Mutating an antibody Fv against an ArsR family regulator

The target is an ArsR family transcriptional regulator from Mesorhizobium: MNLSQLSSDLDKAFASLADPTRRAILERLTHEGEVAVGELAERFPTSLTAVIKHIDVLCDAGLVRRTRRGRNVCCSLVPAPMAEAKAWLERNLAFWNSSFDRLGEIVDGDKE

The starting Fv, with heavy and light chains each numbered sequentially: VH: EVQLQQSGPELEKPGASVKISCKASGYTIDDYYMNWVKQSNGKSLEWIGNILFEDGSTSYNQKFKGRATLTVDKSSSTAYMQLKSLTSEDSAVYYCARDTLVSLAMEYWGQGTTLTVSS VL: DIQMTQSPASLSASVGETVTITCRASKNIDNNLAWYQQKQGKSPQLLVYNAKKLAEGVPSRFSGSGSGTQFSLKINSLQPEDFGSYYCQHDSSEPFTFGGGTKLEIK

All structures and outcomes here are computed, so each verdict rests on a prediction and not on an experiment.

Q: Round 1 combines heavy p.Leu104Lys + light p.Asn31Lys. Heavy Leu104 rests against target Arg71, while light Asn31 has no lasting contact. What do the lysines do to the template, our best design so far?

A: The variant is expected to be a much weaker binder, so the starting design remains the template. No reliable complex emerges. Repulsion between heavy Lys104 and target Arg71 is plausible, but the mutations cannot be judged separately.

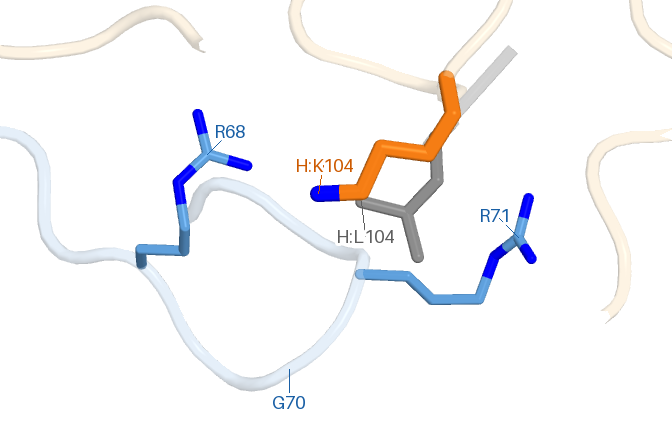
Heavy p.Leu104Lys near target Arg68, Gly70 and Arg71, with the old side chain gray, the new one orange and target residues blue. Dashes in these pictures mark polar contacts in a single prediction; the text goes by what most predictions agree on, which may be fewer bonds.

Q: Heavy Asp31 lies against target Arg66, forms a salt bridge with it, and makes a backbone hydrogen bond to target Arg68, which heavy Tyr33 also touches. What follows from heavy p.Asp31Leu + heavy p.Tyr33Val?

A: We expect a weaker binder. The new residues keep those contacts except the salt bridge. Elsewhere, heavy Thr100 loses its backbone hydrogen bond to target Arg68, and heavy Leu101 leaves target Val37, suggesting that the pair unsettles the neighboring CDR-H3 loop.

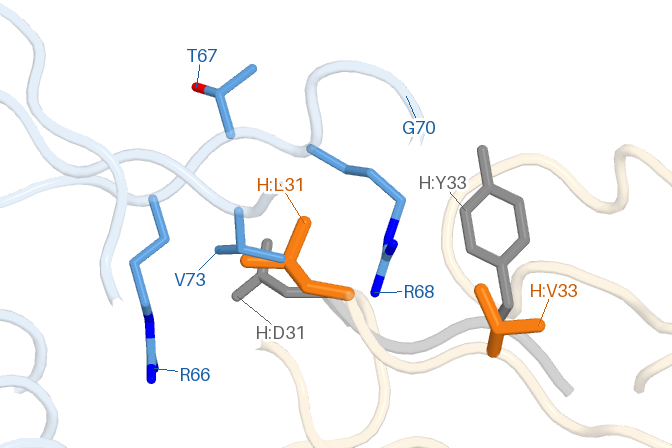
Heavy p.Asp31Leu + heavy p.Tyr33Val beside target Arg66, Thr67 and Arg68.

Q: In CDR-H3, heavy Ser103 bonds backbone to backbone with target Arg71, and heavy Leu104 leans on the same arginine. How does heavy p.Ser103Gly + heavy p.Leu104Ile fare?

A: This design is expected to be a weaker binder. Both local contacts survive, but heavy Thr100 loses its bond to target Arg68, and heavy Leu101 parts from target Val37 and Ile52. Glycine's flexibility or isoleucine's branching near the backbone may reshape the loop.

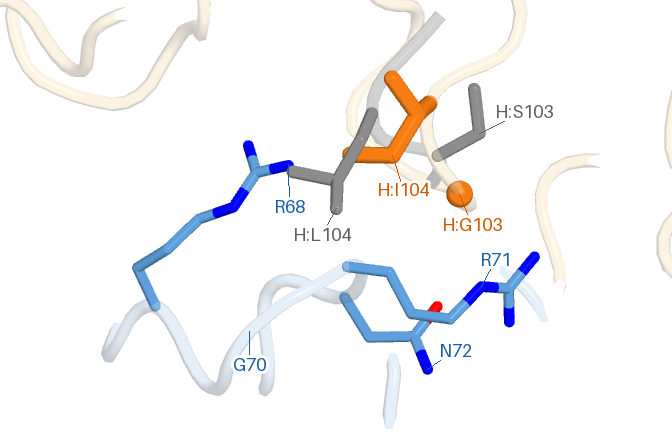
Heavy p.Ser103Gly + heavy p.Leu104Ile with target Arg68, Gly70, Arg71 and Asn72.

Q: Heavy Tyr33, in CDR-H1, sits against target Arg68. What happens with heavy p.Tyr33Trp?

A: A weaker binder is expected. Tryptophan still meets the arginine, so the contacts do not explain the decline.

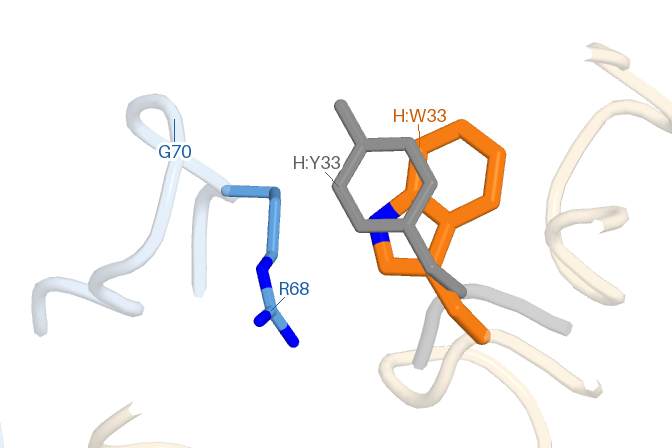
Heavy p.Tyr33Trp next to target Arg68 and Gly70.

Q: Light Asn32, in CDR-L1, touches target Arg71 and hydrogen bonds to it. What comes of light p.Asn32Tyr?

A: The result is expected to be a stronger binder and becomes the template. Tyrosine gives up the hydrogen bond but stays against target Arg71. An aromatic ring can offer a broad, electron-rich face to arginine's flat, positive end, which may outweigh the lost bond.

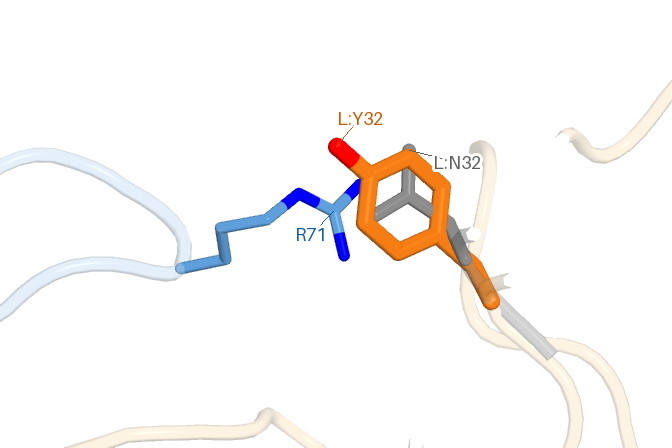
Light p.Asn32Tyr beside target Arg71.

Q: Round 6 makes heavy p.Asp31Tyr + heavy p.Val102Leu. In the new template, heavy Asp31 engages target Arg66 and Arg68, and heavy Val102 nestles against target Val37, Gly38 and Leu48. Which way does this go?

A: It is expected to be a much weaker binder. Heavy Tyr31 swaps the salt bridge to target Arg66 for a hydrogen bond and reaches target Val73, while heavy Ser103 gains a backbone bond to target Arg68. Heavy Leu102, however, retains only target Leu48. Leucine may fit poorly in valine's place, though this round does not isolate it.

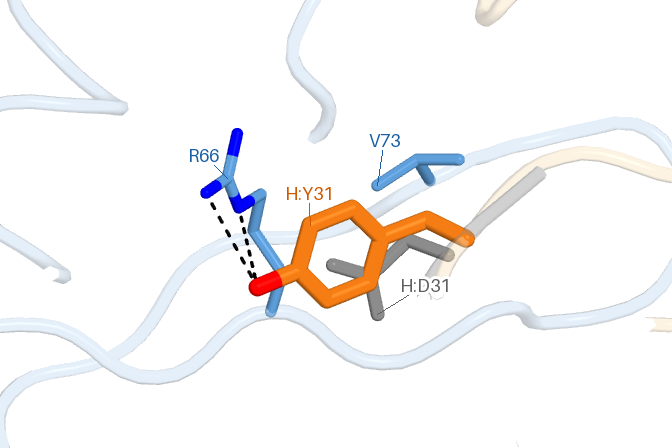
Heavy p.Asp31Tyr with target Arg66 and Val73.

Q: Light Ser92, in CDR-L3, makes a backbone hydrogen bond to target Arg71. What is the effect of light p.Ser92Arg?

A: The variant is expected to bind about equally well, and the template keeps serine. The bond persists, probably because a backbone contact asks little of the side chain.

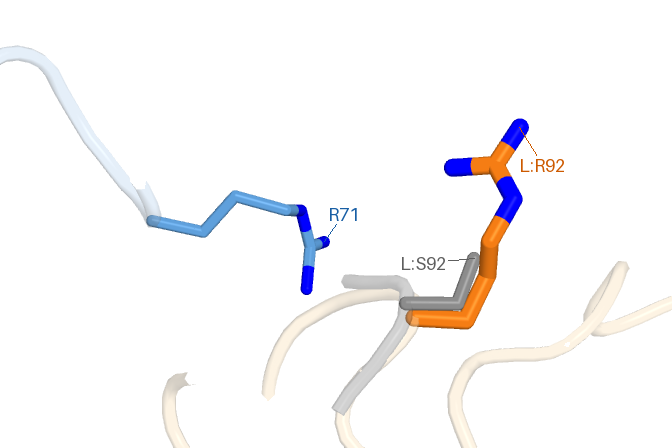
Light p.Ser92Arg near target Arg71.

Q: Heavy Leu101 lies on target Val37, Ile52 and Val73, and bonds backbone to backbone with that last valine. What about heavy p.Leu101Asp?

A: Here we expect a much weaker binder, and the Fv cannot be placed with confidence. Moving a charge from water onto a hydrophobic patch is costly, and in this template apparently nothing offsets the cost.

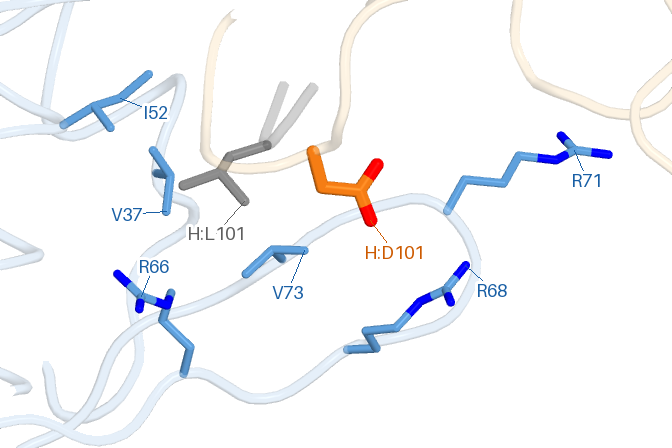
Heavy p.Leu101Asp among target Val37, Ile52, Arg66 and Val73.

Q: Heavy Asp31 has its salt bridge to target Arg66 and its backbone bond to target Arg68. How does heavy p.Asp31Trp compare?

A: It is expected to be a weaker binder. Tryptophan keeps the backbone bond and spreads over target Arg66, Thr67 and Arg68. In this setting, the added surface seems not to repay the lost charge pairing.

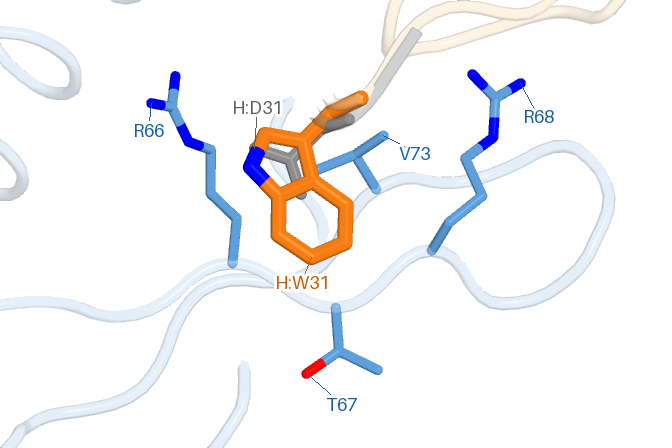
Heavy p.Asp31Trp alongside target Arg66, Thr67, Arg68 and Val73.

Q: Round 10 makes heavy p.Tyr33Glu, putting an acid where the ring touches target Arg68. What would you predict?

A: A much weaker binder is expected. Glutamate touches the arginine without forming a salt bridge, and heavy Thr100 loses its backbone bond to it. Target Arg68 already pairs with heavy Asp99, so tyrosine's shape may be worth more here than another negative charge.

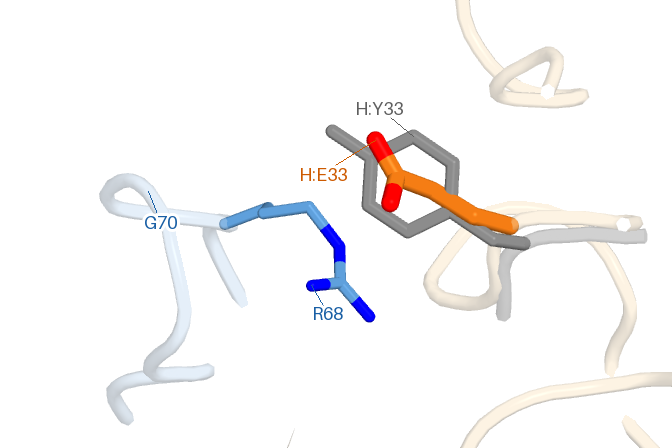
Heavy p.Tyr33Glu near target Arg68 and Gly70.

Q: Heavy Leu101 covers target Val37, Ile52 and Val73. What does heavy p.Leu101Trp bring?

A: We expect a binder of similar strength, and the template stands. Tryptophan keeps leucine's contacts and adds target Ile55 and Arg66, while heavy Ser103 gains a backbone bond with target Arg71. But heavy Val102 lets go of target Val37 and Gly38, so gains and losses may cancel.

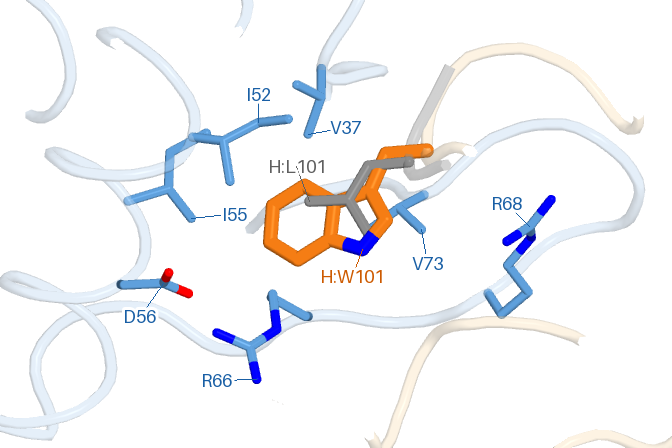
Heavy p.Leu101Trp among target Val37, Ile52, Ile55, Arg66 and Val73.

Q: Heavy Leu52, in CDR-H2, flanks target Arg68. In this template, light Asp91 holds target Arg71 by a salt bridge and a backbone hydrogen bond. Where does heavy p.Leu52Tyr + light p.Asp91Glu lead?

A: The design is expected to be a much weaker binder, with no dependable bound arrangement to inspect. Both side chains grow, so either might crowd its arginine.

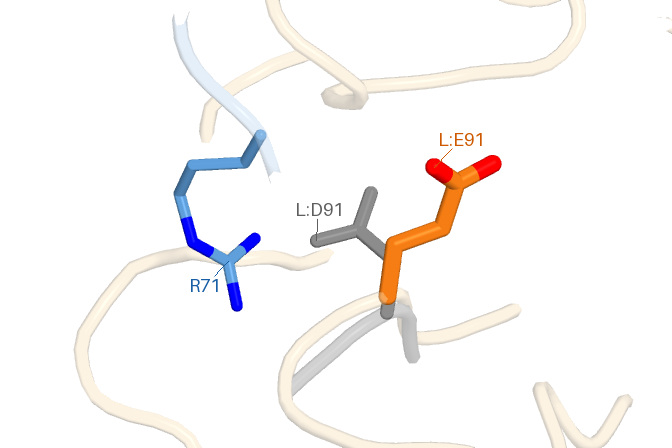
Light p.Asp91Glu by target Arg71, with the variant overlaid on the template's pose.

Q: With light Tyr32 in the template, heavy Tyr33 still touches target Arg68. How does heavy p.Tyr33Trp do in this background?

A: As in round 4, it is expected to be a weaker binder. Tryptophan stays on target Arg68, but this time heavy Leu52 loses contact with that residue. The larger ring may be an awkward fit.

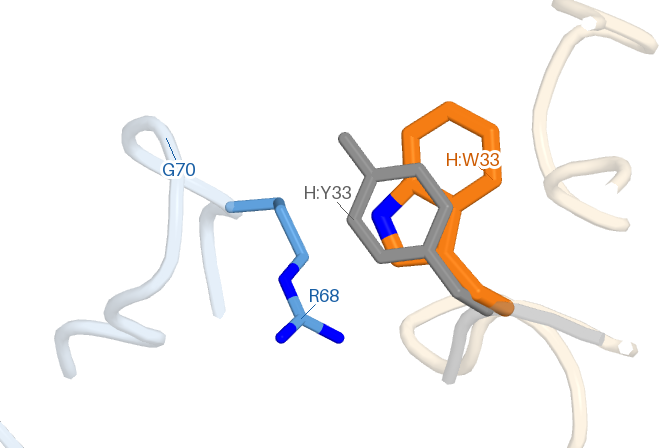
Heavy p.Tyr33Trp with target Arg68 and Gly70.

Q: In the template, heavy Ser103 only grazes target Arg68 and Arg71, while light Tyr32 rests on the latter. What results from heavy p.Ser103Ile + light p.Tyr32Asn?

A: We expect a much weaker binder, and the modelled complex is too uncertain to read. Undoing round 5 probably contributes, and isoleucine may also be too bulky for this spot in the loop.

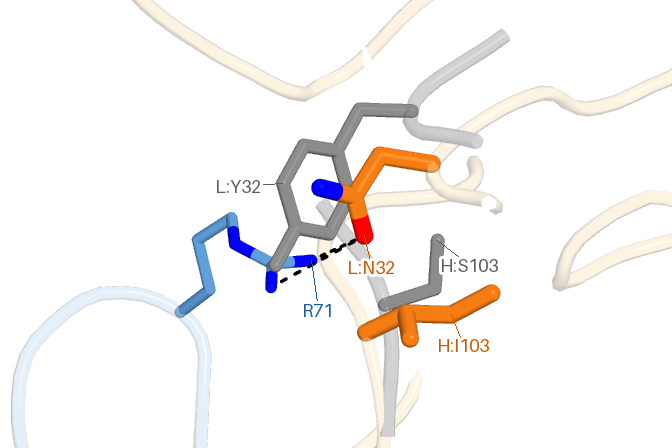
Heavy p.Ser103Ile + light p.Tyr32Asn around target Arg71.

Q: Heavy Tyr33 borders target Arg68, and light Asp91 pairs with target Arg71. What should we make of heavy p.Tyr33Gln + light p.Asp91Tyr?

A: This variant is expected to be a much weaker binder, and it settles into no convincing position. Removing the ring beside one arginine, the acid beside the other, or both could be responsible.

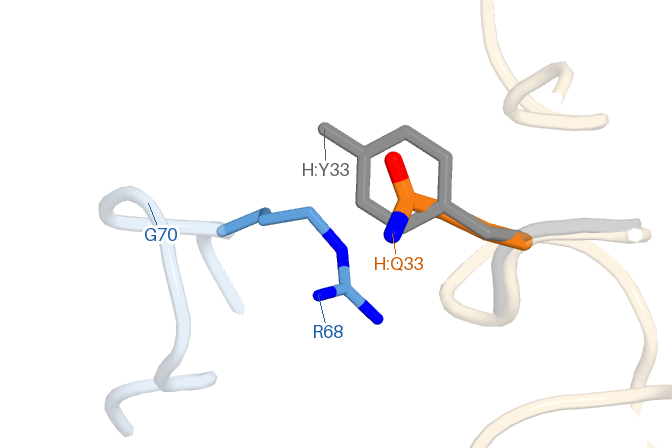
Heavy p.Tyr33Gln beside target Arg68 and Gly70.

Q: Round 16 combines heavy p.Asp31Tyr + heavy p.Leu101Asp. Heavy Asp31 engages target Arg66 and Arg68, and heavy Leu101 covers target Val37, Ile52 and Val73. What is your guess?

A: The pair is expected to give a stronger binder, and both mutations join the template. Heavy Tyr31 loses the salt bridge but lies along target Arg66 and Thr67, keeping its backbone bond to target Arg68. Heavy Asp101 retains leucine's contacts, backbone bond included. Heavy Ser103 gains a backbone bond with target Arg71, and heavy Val102 loses target Gly38.

Round 8 puts heavy Asp101 alone into the same template with the opposite result, so its effect depends on heavy position 31. Perhaps the area around target Arg66 accommodates an acid at either position but not at both, though the contacts do not establish this.

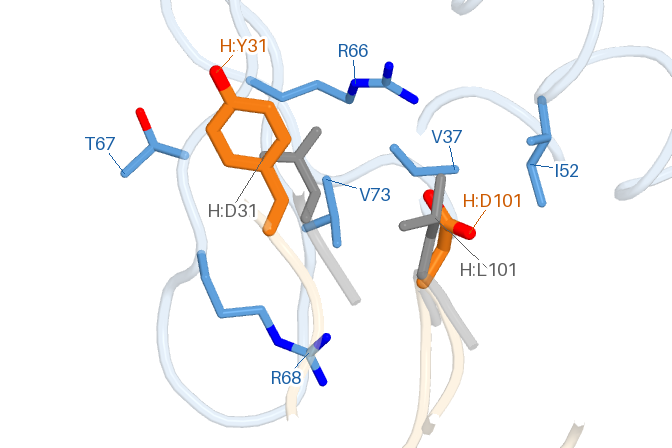
Heavy p.Asp31Tyr + heavy p.Leu101Asp with target Val37, Ile52, Arg66, Thr67, Arg68 and Val73.

Q: Heavy Phe53, in CDR-H2, has no persistent target contact, and light Tyr49, in the framework, just brushes target Leu48. How does heavy p.Phe53Pro + light p.Tyr49Trp turn out?

A: It is expected to be a stronger binder, and both mutations are kept. Light Trp49 settles against target Leu48, heavy Pro53 makes no regular contact, and heavy Asp101 gains a salt bridge with target Arg66. The larger ring may cover the leucine better, and proline may stiffen its loop, but neither can be credited alone.

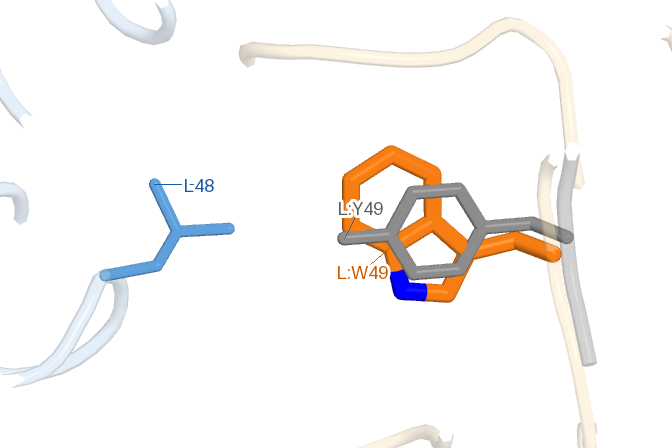
Light p.Tyr49Trp next to target Leu48.

The best design overall carries heavy p.Asp31Tyr + heavy p.Phe53Pro + heavy p.Leu101Asp + light p.Asn32Tyr + light p.Tyr49Trp. Its interface is predicted with confidence, and it is expected to be a much stronger binder than the starting Fv.

Its sequence: VH: EVQLQQSGPELEKPGASVKISCKASGYTIDYYYMNWVKQSNGKSLEWIGNILPEDGSTSYNQKFKGRATLTVDKSSSTAYMQLKSLTSEDSAVYYCARDTDVSLAMEYWGQGTTLTVSS VL: DIQMTQSPASLSASVGETVTITCRASKNIDNYLAWYQQKQGKSPQLLVWNAKKLAEGVPSRFSGSGSGTQFSLKINSLQPEDFGSYYCQHDSSEPFTFGGGTKLEIK

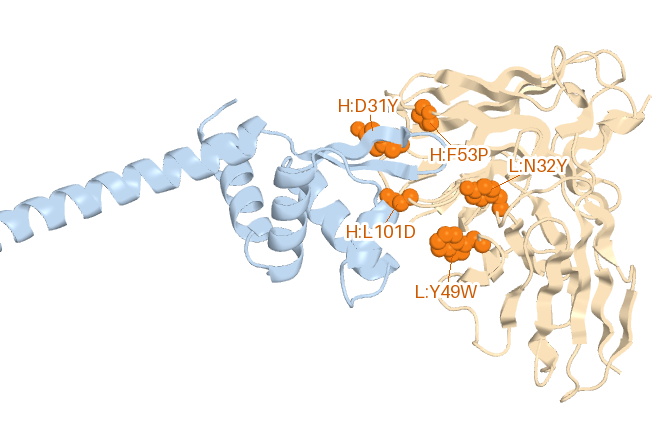
The whole final complex, with the target pale blue, the binder pale orange and side chains that differ from the start as orange spheres.

What, then, does this target want? The predictions favor surrounding its arginines with aromatic rings and well-placed acids. Target Arg66 takes heavy Tyr31 and Asp101, plus a hydrogen bond from heavy Tyr32. Target Arg68 takes heavy Tyr33, Leu52 and Asp99. Target Arg71 takes light Tyr32, light Asp91 and heavy Leu104. Backbone hydrogen bonds from heavy positions 31, 100, 101 and 103 and light positions 91 and 92 support this arrangement.

On the hydrophobic side, the favored design has a compact valine at heavy 102 against target Val37 and Leu48, and tryptophan at light 49, tested only alongside heavy Pro53. Heavy 101 accepts leucine or tryptophan, while aspartate there is favored only in company with heavy Tyr31.

The predictions argue against replacing heavy Tyr33 and against tryptophan at heavy 31. Less certainly, since the evidence comes from paired mutations, they also discourage disturbing heavy Leu52, heavy positions 102 to 104 or light Asp91. Extra bulk or an opposite charge is not enough by itself: the predictions favor side chains that suit their binder neighbors as well as the target.